Side chains at the interface of a minibinder and ribosomal protein L33

The target was the eukaryotic 60S ribosomal protein L33: MPSEAGHRLYVKGRHLSYQRSRHTTRPATSLIKIEGVDNTEGANFYLGKKVAFVYRGQKEIRGTKIRVIWGKVTRPHGNSGVVRAKFTSPLPTKSFGASVRVMLYPSSI

The starting binder was a helical miniprotein of 93 residues: SEEAYLRFLLYVLSEMSVEVMEKEAKEGEKYSKKEQERVAADIAKMGVAFEKKEAKKKGKLKRARKLERIEKSKKFDRMVKEVVDQVLEEAAQ

The two are predicted to dock like this:
Amino acid sequence: MPSEAGHRLYVKGRHLSYQRSRHTTRPATSLIKIEGVDNTEGANFYLGKKVAFVYRGQKEIRGTKIRVIWGKVTRPHGNSGVVRAKFTSPLPTKSFGASVRVMLYPSSI
Amino acid sequence: SEEAYLRFLLYVLSEMSVEVMEKEAKEGEKYSKKEQERVAADIAKMGVAFEKKEAKKKGKLKRARKLERIEKSKKFDRMVKEVVDQVLEEAAQ
Repeated sequence: MPSEAGHRLYVKGRHLSYQRSRHTTRPATSLIKIEGVDNTEGANFYLGKKVAFVYRGQKEIRGTKIRVIWGKVTRPHGNSGVVRAKFTSPLPTKSFGASVRVMLYPSSI
Repeated sequence: SEEAYLRFLLYVLSEMSVEVMEKEAKEGEKYSKKEQERVAADIAKMGVAFEKKEAKKKGKLKRARKLERIEKSKKFDRMVKEVVDQVLEEAAQ
């Protein structure tokens, strides 16, 4: 399956913080550090890729407290391999430092 | 192919959900094997539901109807179980 011969169809990332504007924090847009990416050129490869975050919520929904929030990489941030990703709902503040997955395999072409 | 992509989505989401449940187990929250199977399957199916929603947003209604048909099929149910079983087997190593 996806881990054959060391091949991975996703990369790990880390939720650093929310994107900030001059007067407010934009919670639906987050800064993601992508593992193995150290510059803007590397970050450009991931533009448009889907991002998934899975976590445990407080309330049970559909028989489980486990939840997923989807996002999409929108643009590079700075010169150190960090990207901006917009999510369908804000990532929890408790998720700063937590892992996300950036999908390399597109949903449709 | 579409089936290959869906299997990939099921795998990634199953793997992520198992990682979350294993982290919770270290913190004292315990999941039985049956609960892990159910939760991983439910979360994995959310990937396909998300793909349907995205197809509708992009106006690709033929793809959305195809995905809905796949979700209801016995072949899809088998695929979900196979992927979840694989993920849980890998996590037990």

The site lay across the target's strands and neighbouring loops. It combined nonpolar and aromatic residues, including Tyr10, Val54, Ile66, Trp70 and Met103, with the charges of Lys50, Arg56 and Arg101. The binder met it mainly with helices 1 and 2. All structures and binding effects described here were computed, not measured. Each design was built from and compared with the current lead, initially the starting binder.

The first design carried M16E in helix 1, where methionine lay against the target's Ala52, Phe53, Val54 and Arg101. It was predicted to bind more weakly. No reliable bound structure emerged, probably because burying a carboxylate on this largely nonpolar patch is costly.

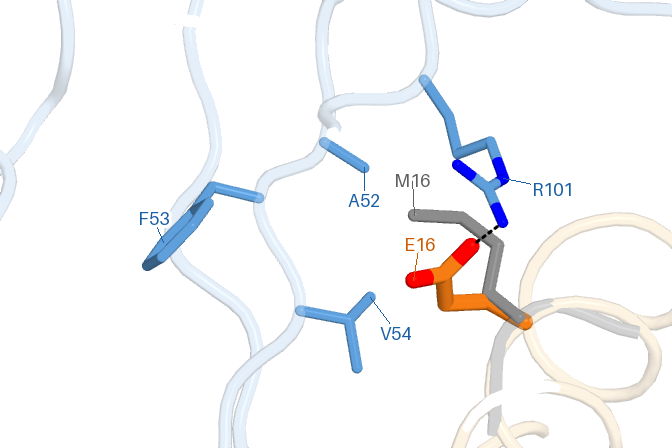
M16E beside target Ala52, Phe53, Val54 and Arg101, with the old side chain gray, the new one orange and target residues blue. Only one of the repeated predictions is pictured each time, with dashes for its possible hydrogen bonds; the description keeps to bonds found in a majority of the models.

Y5E and F50Y changed two aromatics, the first resting on the target's Tyr105 and Pro106, the second on its Trp70 and Thr88. Predicted binding was essentially unchanged, and neither was kept. Glutamate retained both neighbours and added target Ile109, while tyrosine still met Trp70, so enough packing apparently survived.

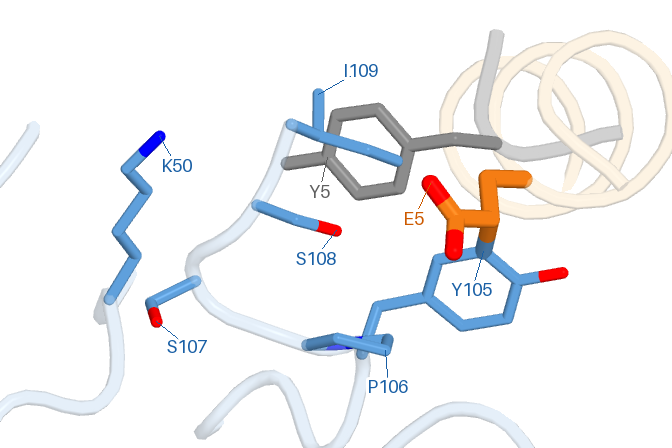
Y5E near target Tyr105, Pro106 and Ile109.

E15I and E19Q replaced two helix 1 glutamates, which respectively hydrogen-bonded to target Tyr10 and formed a salt bridge with target Arg101. The predicted effect was negative. The binder's placement became uncertain, plausibly because isoleucine cannot make that hydrogen bond and glutamine lacks the charge.

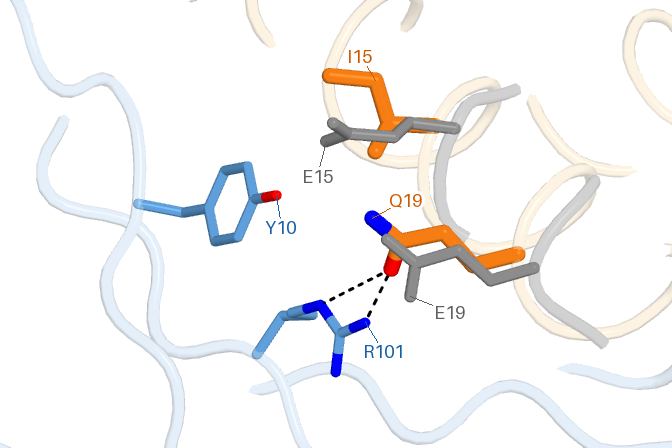
E15I and E19Q with target Tyr10 and Arg101.

E24Y put a ring in place of the helix 1 glutamate paired with target Arg56. The substitution was expected to hurt. There was no dependable pose to inspect, but loss of the salt bridge was a likely cause.

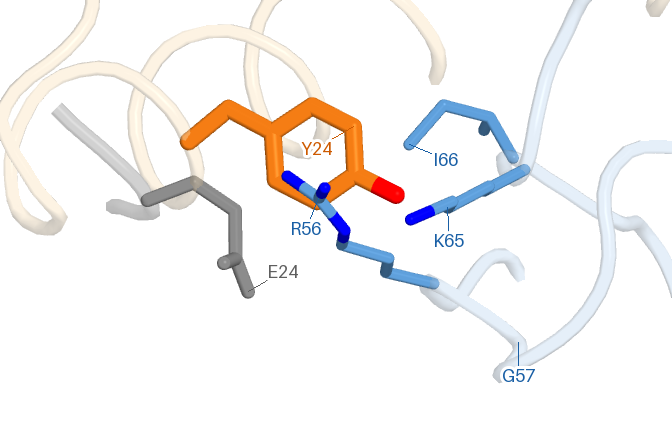
E24Y laid onto the earlier pose, near target Arg56, Lys65 and Ile66.

R7M and E51L removed two charges: an arginine touching target Met1 and a helix 2 glutamate bridging to target Lys50. Predicted binding stayed about level, so the current lead stood. Neither new residue made much contact, but the binder's Glu54 took over Lys50, perhaps compensating.

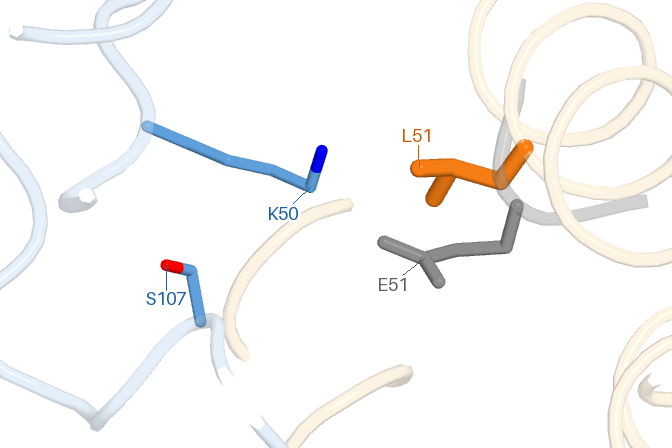
E51L near target Lys50 and Ser107.

S17I and V20E altered helix 1, where serine grazed target Val54 and Ile66, and valine sat on target Val54 and Tyr55. The modelled interface deteriorated, leaving no well-defined complex. Either bulk at position 17 or charge at position 20 could have been responsible.

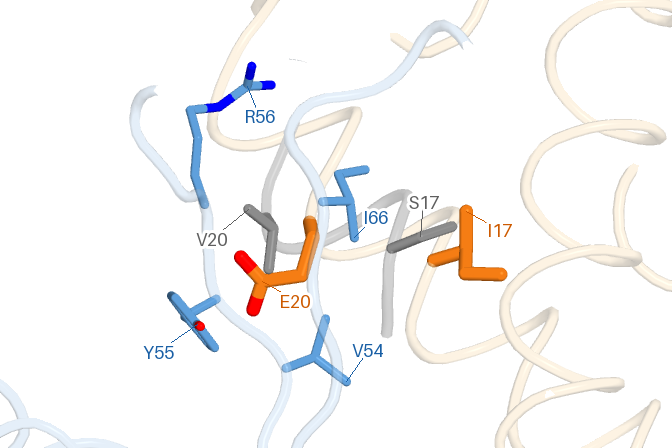
S17I and V20E with target Val54, Tyr55, Arg56 and Ile66.

E51L returned with A64V, again removing the bridge to target Lys50 and also changing a helix 3 alanine with no lasting target contact. This design was predicted to bind more tightly and became the current lead. Neither new side chain engaged the target steadily. Elsewhere, binder Phe8 gained target Tyr10, binder Met16 exchanged target Ala52 for Val100, and binder Arg38 lost a hydrogen bond to the backbone of target Gly63. These mixed shifts did not explain the gain, and neither substitution could be credited alone.

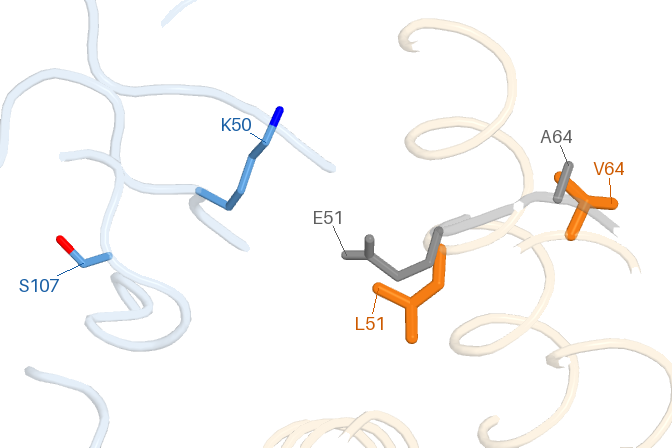
E51L and A64V, with target Lys50 and Ser107.

M16E and V20K placed charges where methionine covered the target's Phe53, Val54, Val100 and Arg101, and valine its Val54, Tyr55 and Arg56. Predicted binding was greatly reduced. No trustworthy pose remained, consistent with this patch needing nonpolar partners.

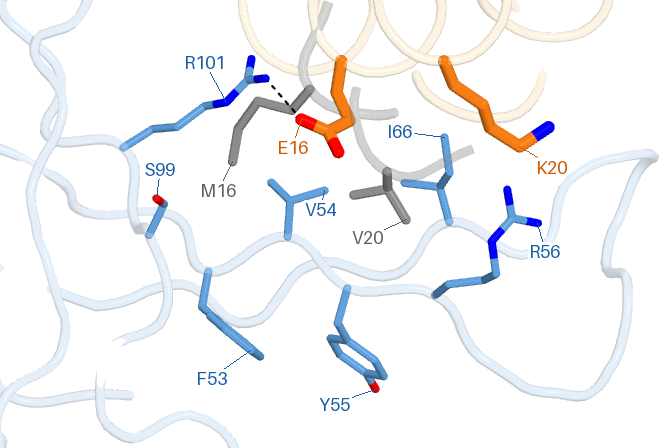
M16E and V20K near target Phe53, Val54, Arg56 and Arg101.

V20F enlarged the same valine, while D42Q replaced a helix 2 aspartate touching target Thr64. The predicted effect was strongly negative, and the binding arrangement was unresolved. The ring may have been too large, although the glutamine could also have contributed.

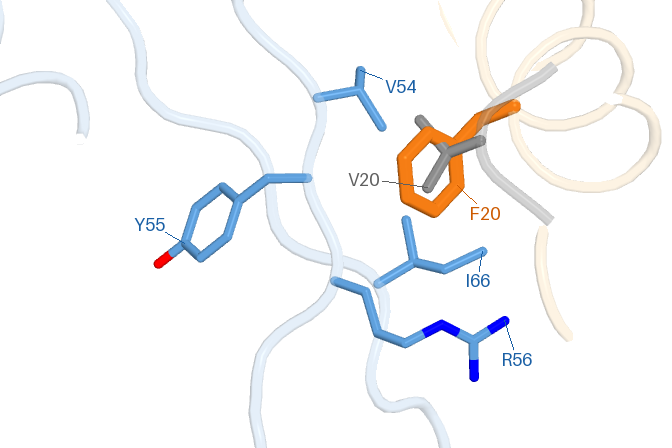
V20F beside target Val54, Tyr55, Arg56 and Ile66.

M16I exchanged the methionine over target Phe53, Val54, Val100 and Arg101 for another hydrophobic residue. The design was predicted to bind much more weakly and could not be placed reliably. Hydrophobicity alone thus seemed insufficient: isoleucine branches near the backbone and lacks methionine's flexible reach.

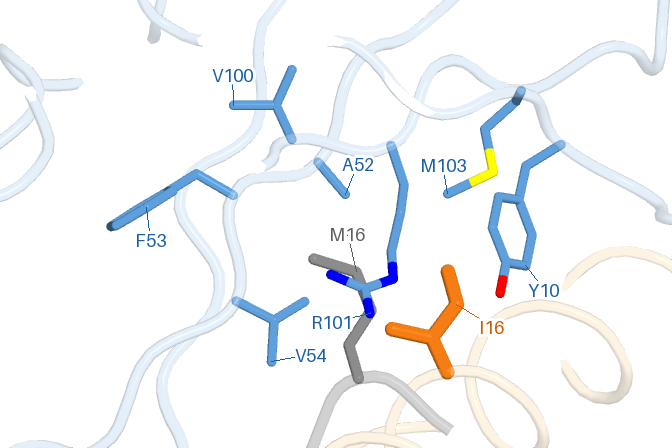
M16I among target Phe53, Val54, Val100 and Arg101.

E15R reversed the charge of the residue hydrogen-bonded to target Tyr10, and E29D shortened a loop residue paired with target Arg56. The modelled interface deteriorated sharply. Without a credible pose the cause was uncertain, but the new arginine may have repelled target Arg101, and aspartate may have fallen short of Arg56.

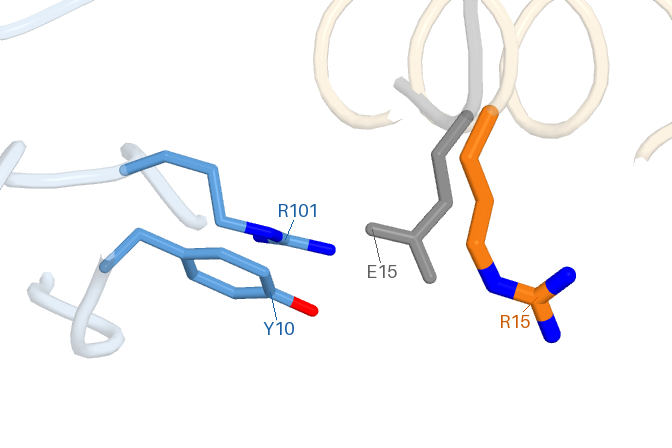
E15R with target Tyr10 and Arg101.

M16Q and S17I changed the methionine on the target's Val54 patch and the adjacent serine, which touched target Ile66. Predicted binding was much reduced, with no convincing complex. Glutamine resembles methionine in length, but its polar amide probably suited the patch poorly, and isoleucine may have added crowding.

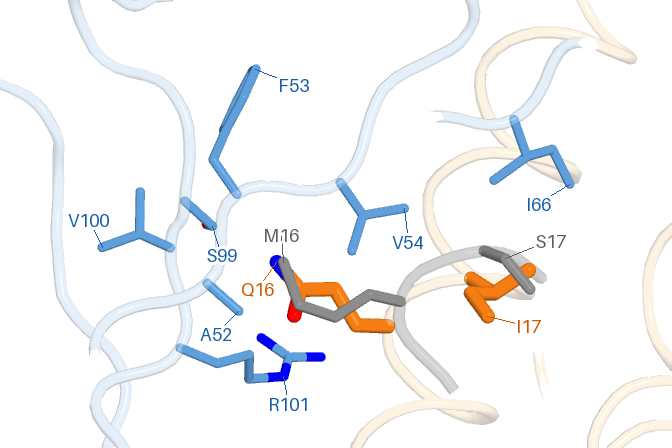
M16Q and S17I near target Phe53, Val54, Ile66 and Arg101.

R7D reversed the charge of a helix 1 arginine that had no persistent target contact in the current lead. It was expected to hurt considerably, and no clear pose emerged. Contacts offered no explanation. Since methionine had been tolerated here alongside E51L, aspartate's charge or poor helix-forming tendency may have mattered.

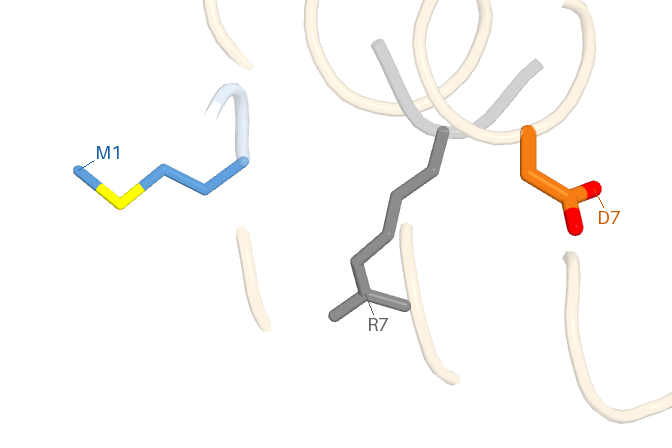
R7D laid onto the earlier pose, with target Met1.

I43G removed a helix 2 side chain that leaned on target Ile66. Predicted binding was greatly improved, and this design became the current lead. Glycine scarcely reached Ile66, but binder Arg38 formed a salt bridge with target Glu60 and recovered its hydrogen bond to target Gly63. Binder Met16 regained target Ala52, although other packing was lost, including binder Leu9 against target Trp70. Removing bulk probably let helix 2 settle more favourably against the target's loop.

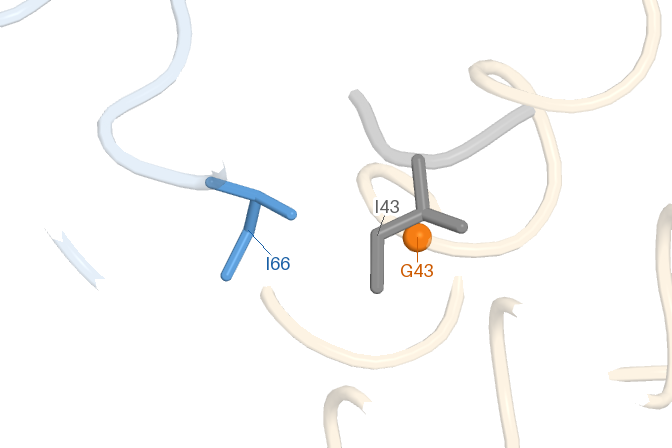
I43G beside target Ile66, with the old binder laid onto the new pose.

E19T replaced the glutamate that formed a salt bridge with target Arg101. The predicted effect was strongly negative. Short, neutral threonine only brushed the arginine, suggesting that this charge pair mattered greatly.

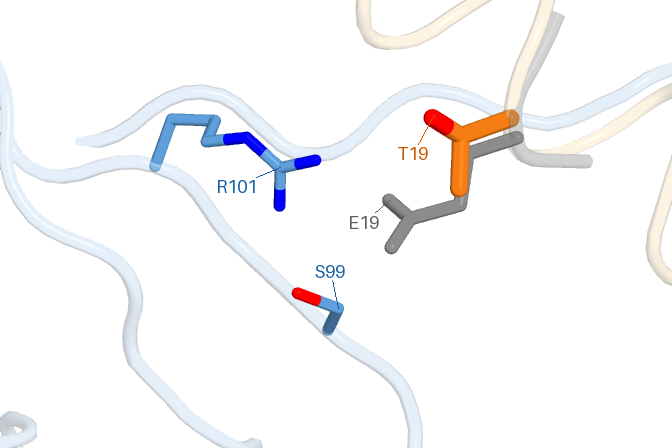
E19T with target Ser99 and Arg101.

Y5E, now alone, replaced the helix 1 ring lying against target Tyr105. The design was predicted to bind more weakly. Glutamate touched target Tyr105 and Pro106 and hydrogen-bonded to target Ser108, but in this lead those contacts apparently did not repay the lost aromatic packing.

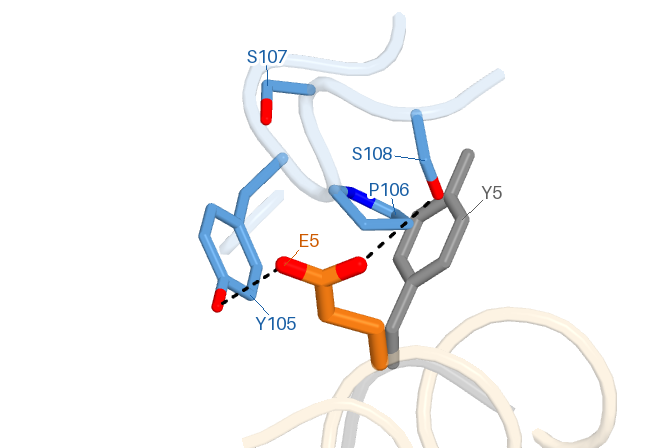
Y5E near target Tyr105, Pro106 and Ser108.

S17I by itself enlarged the serine that lightly contacted target Val54 and Ile66. The modelled interface deteriorated markedly. Isoleucine packed against Ile66, but binder Arg38 lost target Glu60, and binder Asp42 lost its hydrogen bond to target Thr64 and its contact with Ile66. The added bulk may have displaced helix 2.

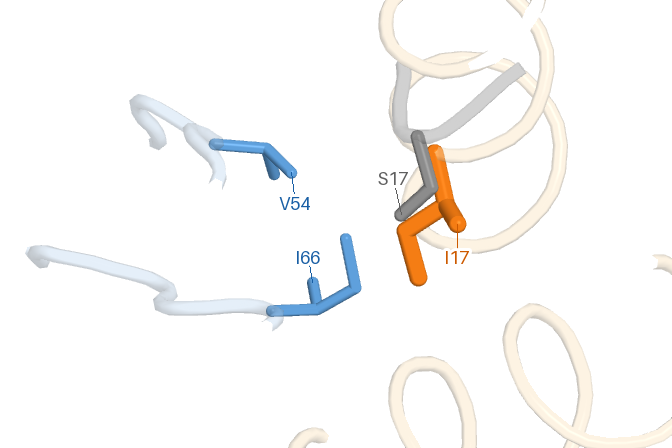
S17I beside target Val54 and Ile66.

Y5E and E24D changed the residues facing target Tyr105 and Arg56, respectively. Predicted binding was reduced. Glutamate hydrogen-bonded to target Tyr105 and Ser108, while aspartate hardly reached Arg56 and binder Tyr31 stopped packing there. The broken salt bridge may have contributed, but Y5E had been unfavourable alone.

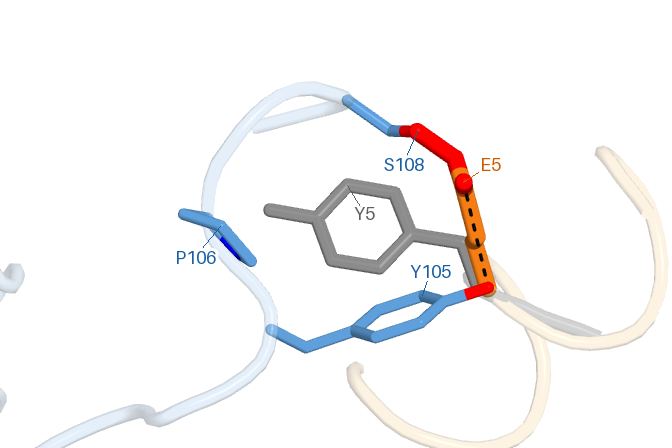
Y5E with target Tyr105, Pro106 and Ser108.

Y5E and A44V replaced the tyrosine on target Tyr105 and a helix 2 alanine without steady target contact. The pair was expected to hurt greatly, and the pose was indeterminate. The drop exceeded that of Y5E alone, suggesting that branched valine disturbed the binder's own packing.

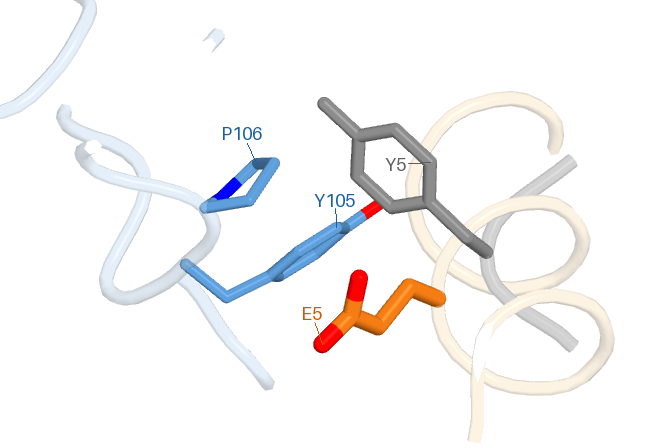
Y5E near target Tyr105 and Pro106.

The best design overall carried I43G, E51L and A64V. It had a confidently modelled interface and was predicted to bind much more tightly than the start: SEEAYLRFLLYVLSEMSVEVMEKEAKEGEKYSKKEQERVAADGAKMGVAFLKKEAKKKGKLKRVRKLERIEKSKKFDRMVKEVVDQVLEEAAQ

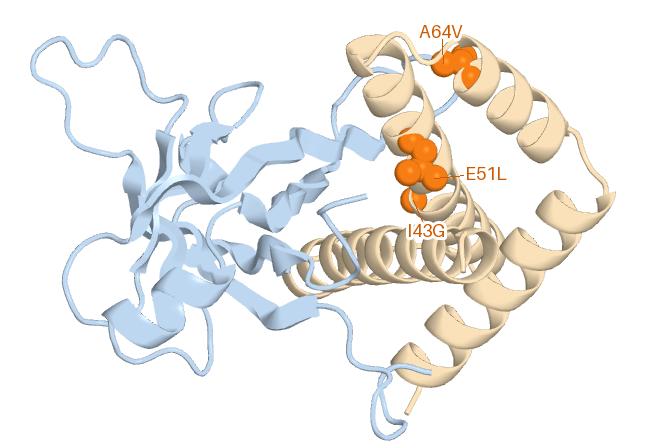
The final complex, with the target pale blue, the binder pale orange and side chains that differ from the start as orange spheres.

The predictions favoured a nonpolar face on binder helix 1, with flexible Met16 and compact Val20 over target Val54. Binder Phe8, Val12 and Leu13 extended that face but were never varied, and tyrosine was preferred to glutamate at position 5 in the final lead. Around this core the predictions favoured glutamates, most clearly at binder position 19 for target Arg101, also at 24 for target Arg56, and probably at 15 for target Tyr10.

Near target Ile66 they favoured small binder residues, serine at 17 and glycine at 43, apparently leaving binder Arg38 and Asp42 free to reach the target's Glu60, Gly63 and Thr64. Binder Leu51 and Val64 were supported only as a pair. The changes to avoid, on these predictions, were polar residues or isoleucine at 16, bulk at 17 or 43, aspartate at 7, loss of the acids facing the target's arginines and, less certainly, charge or a large ring at 20.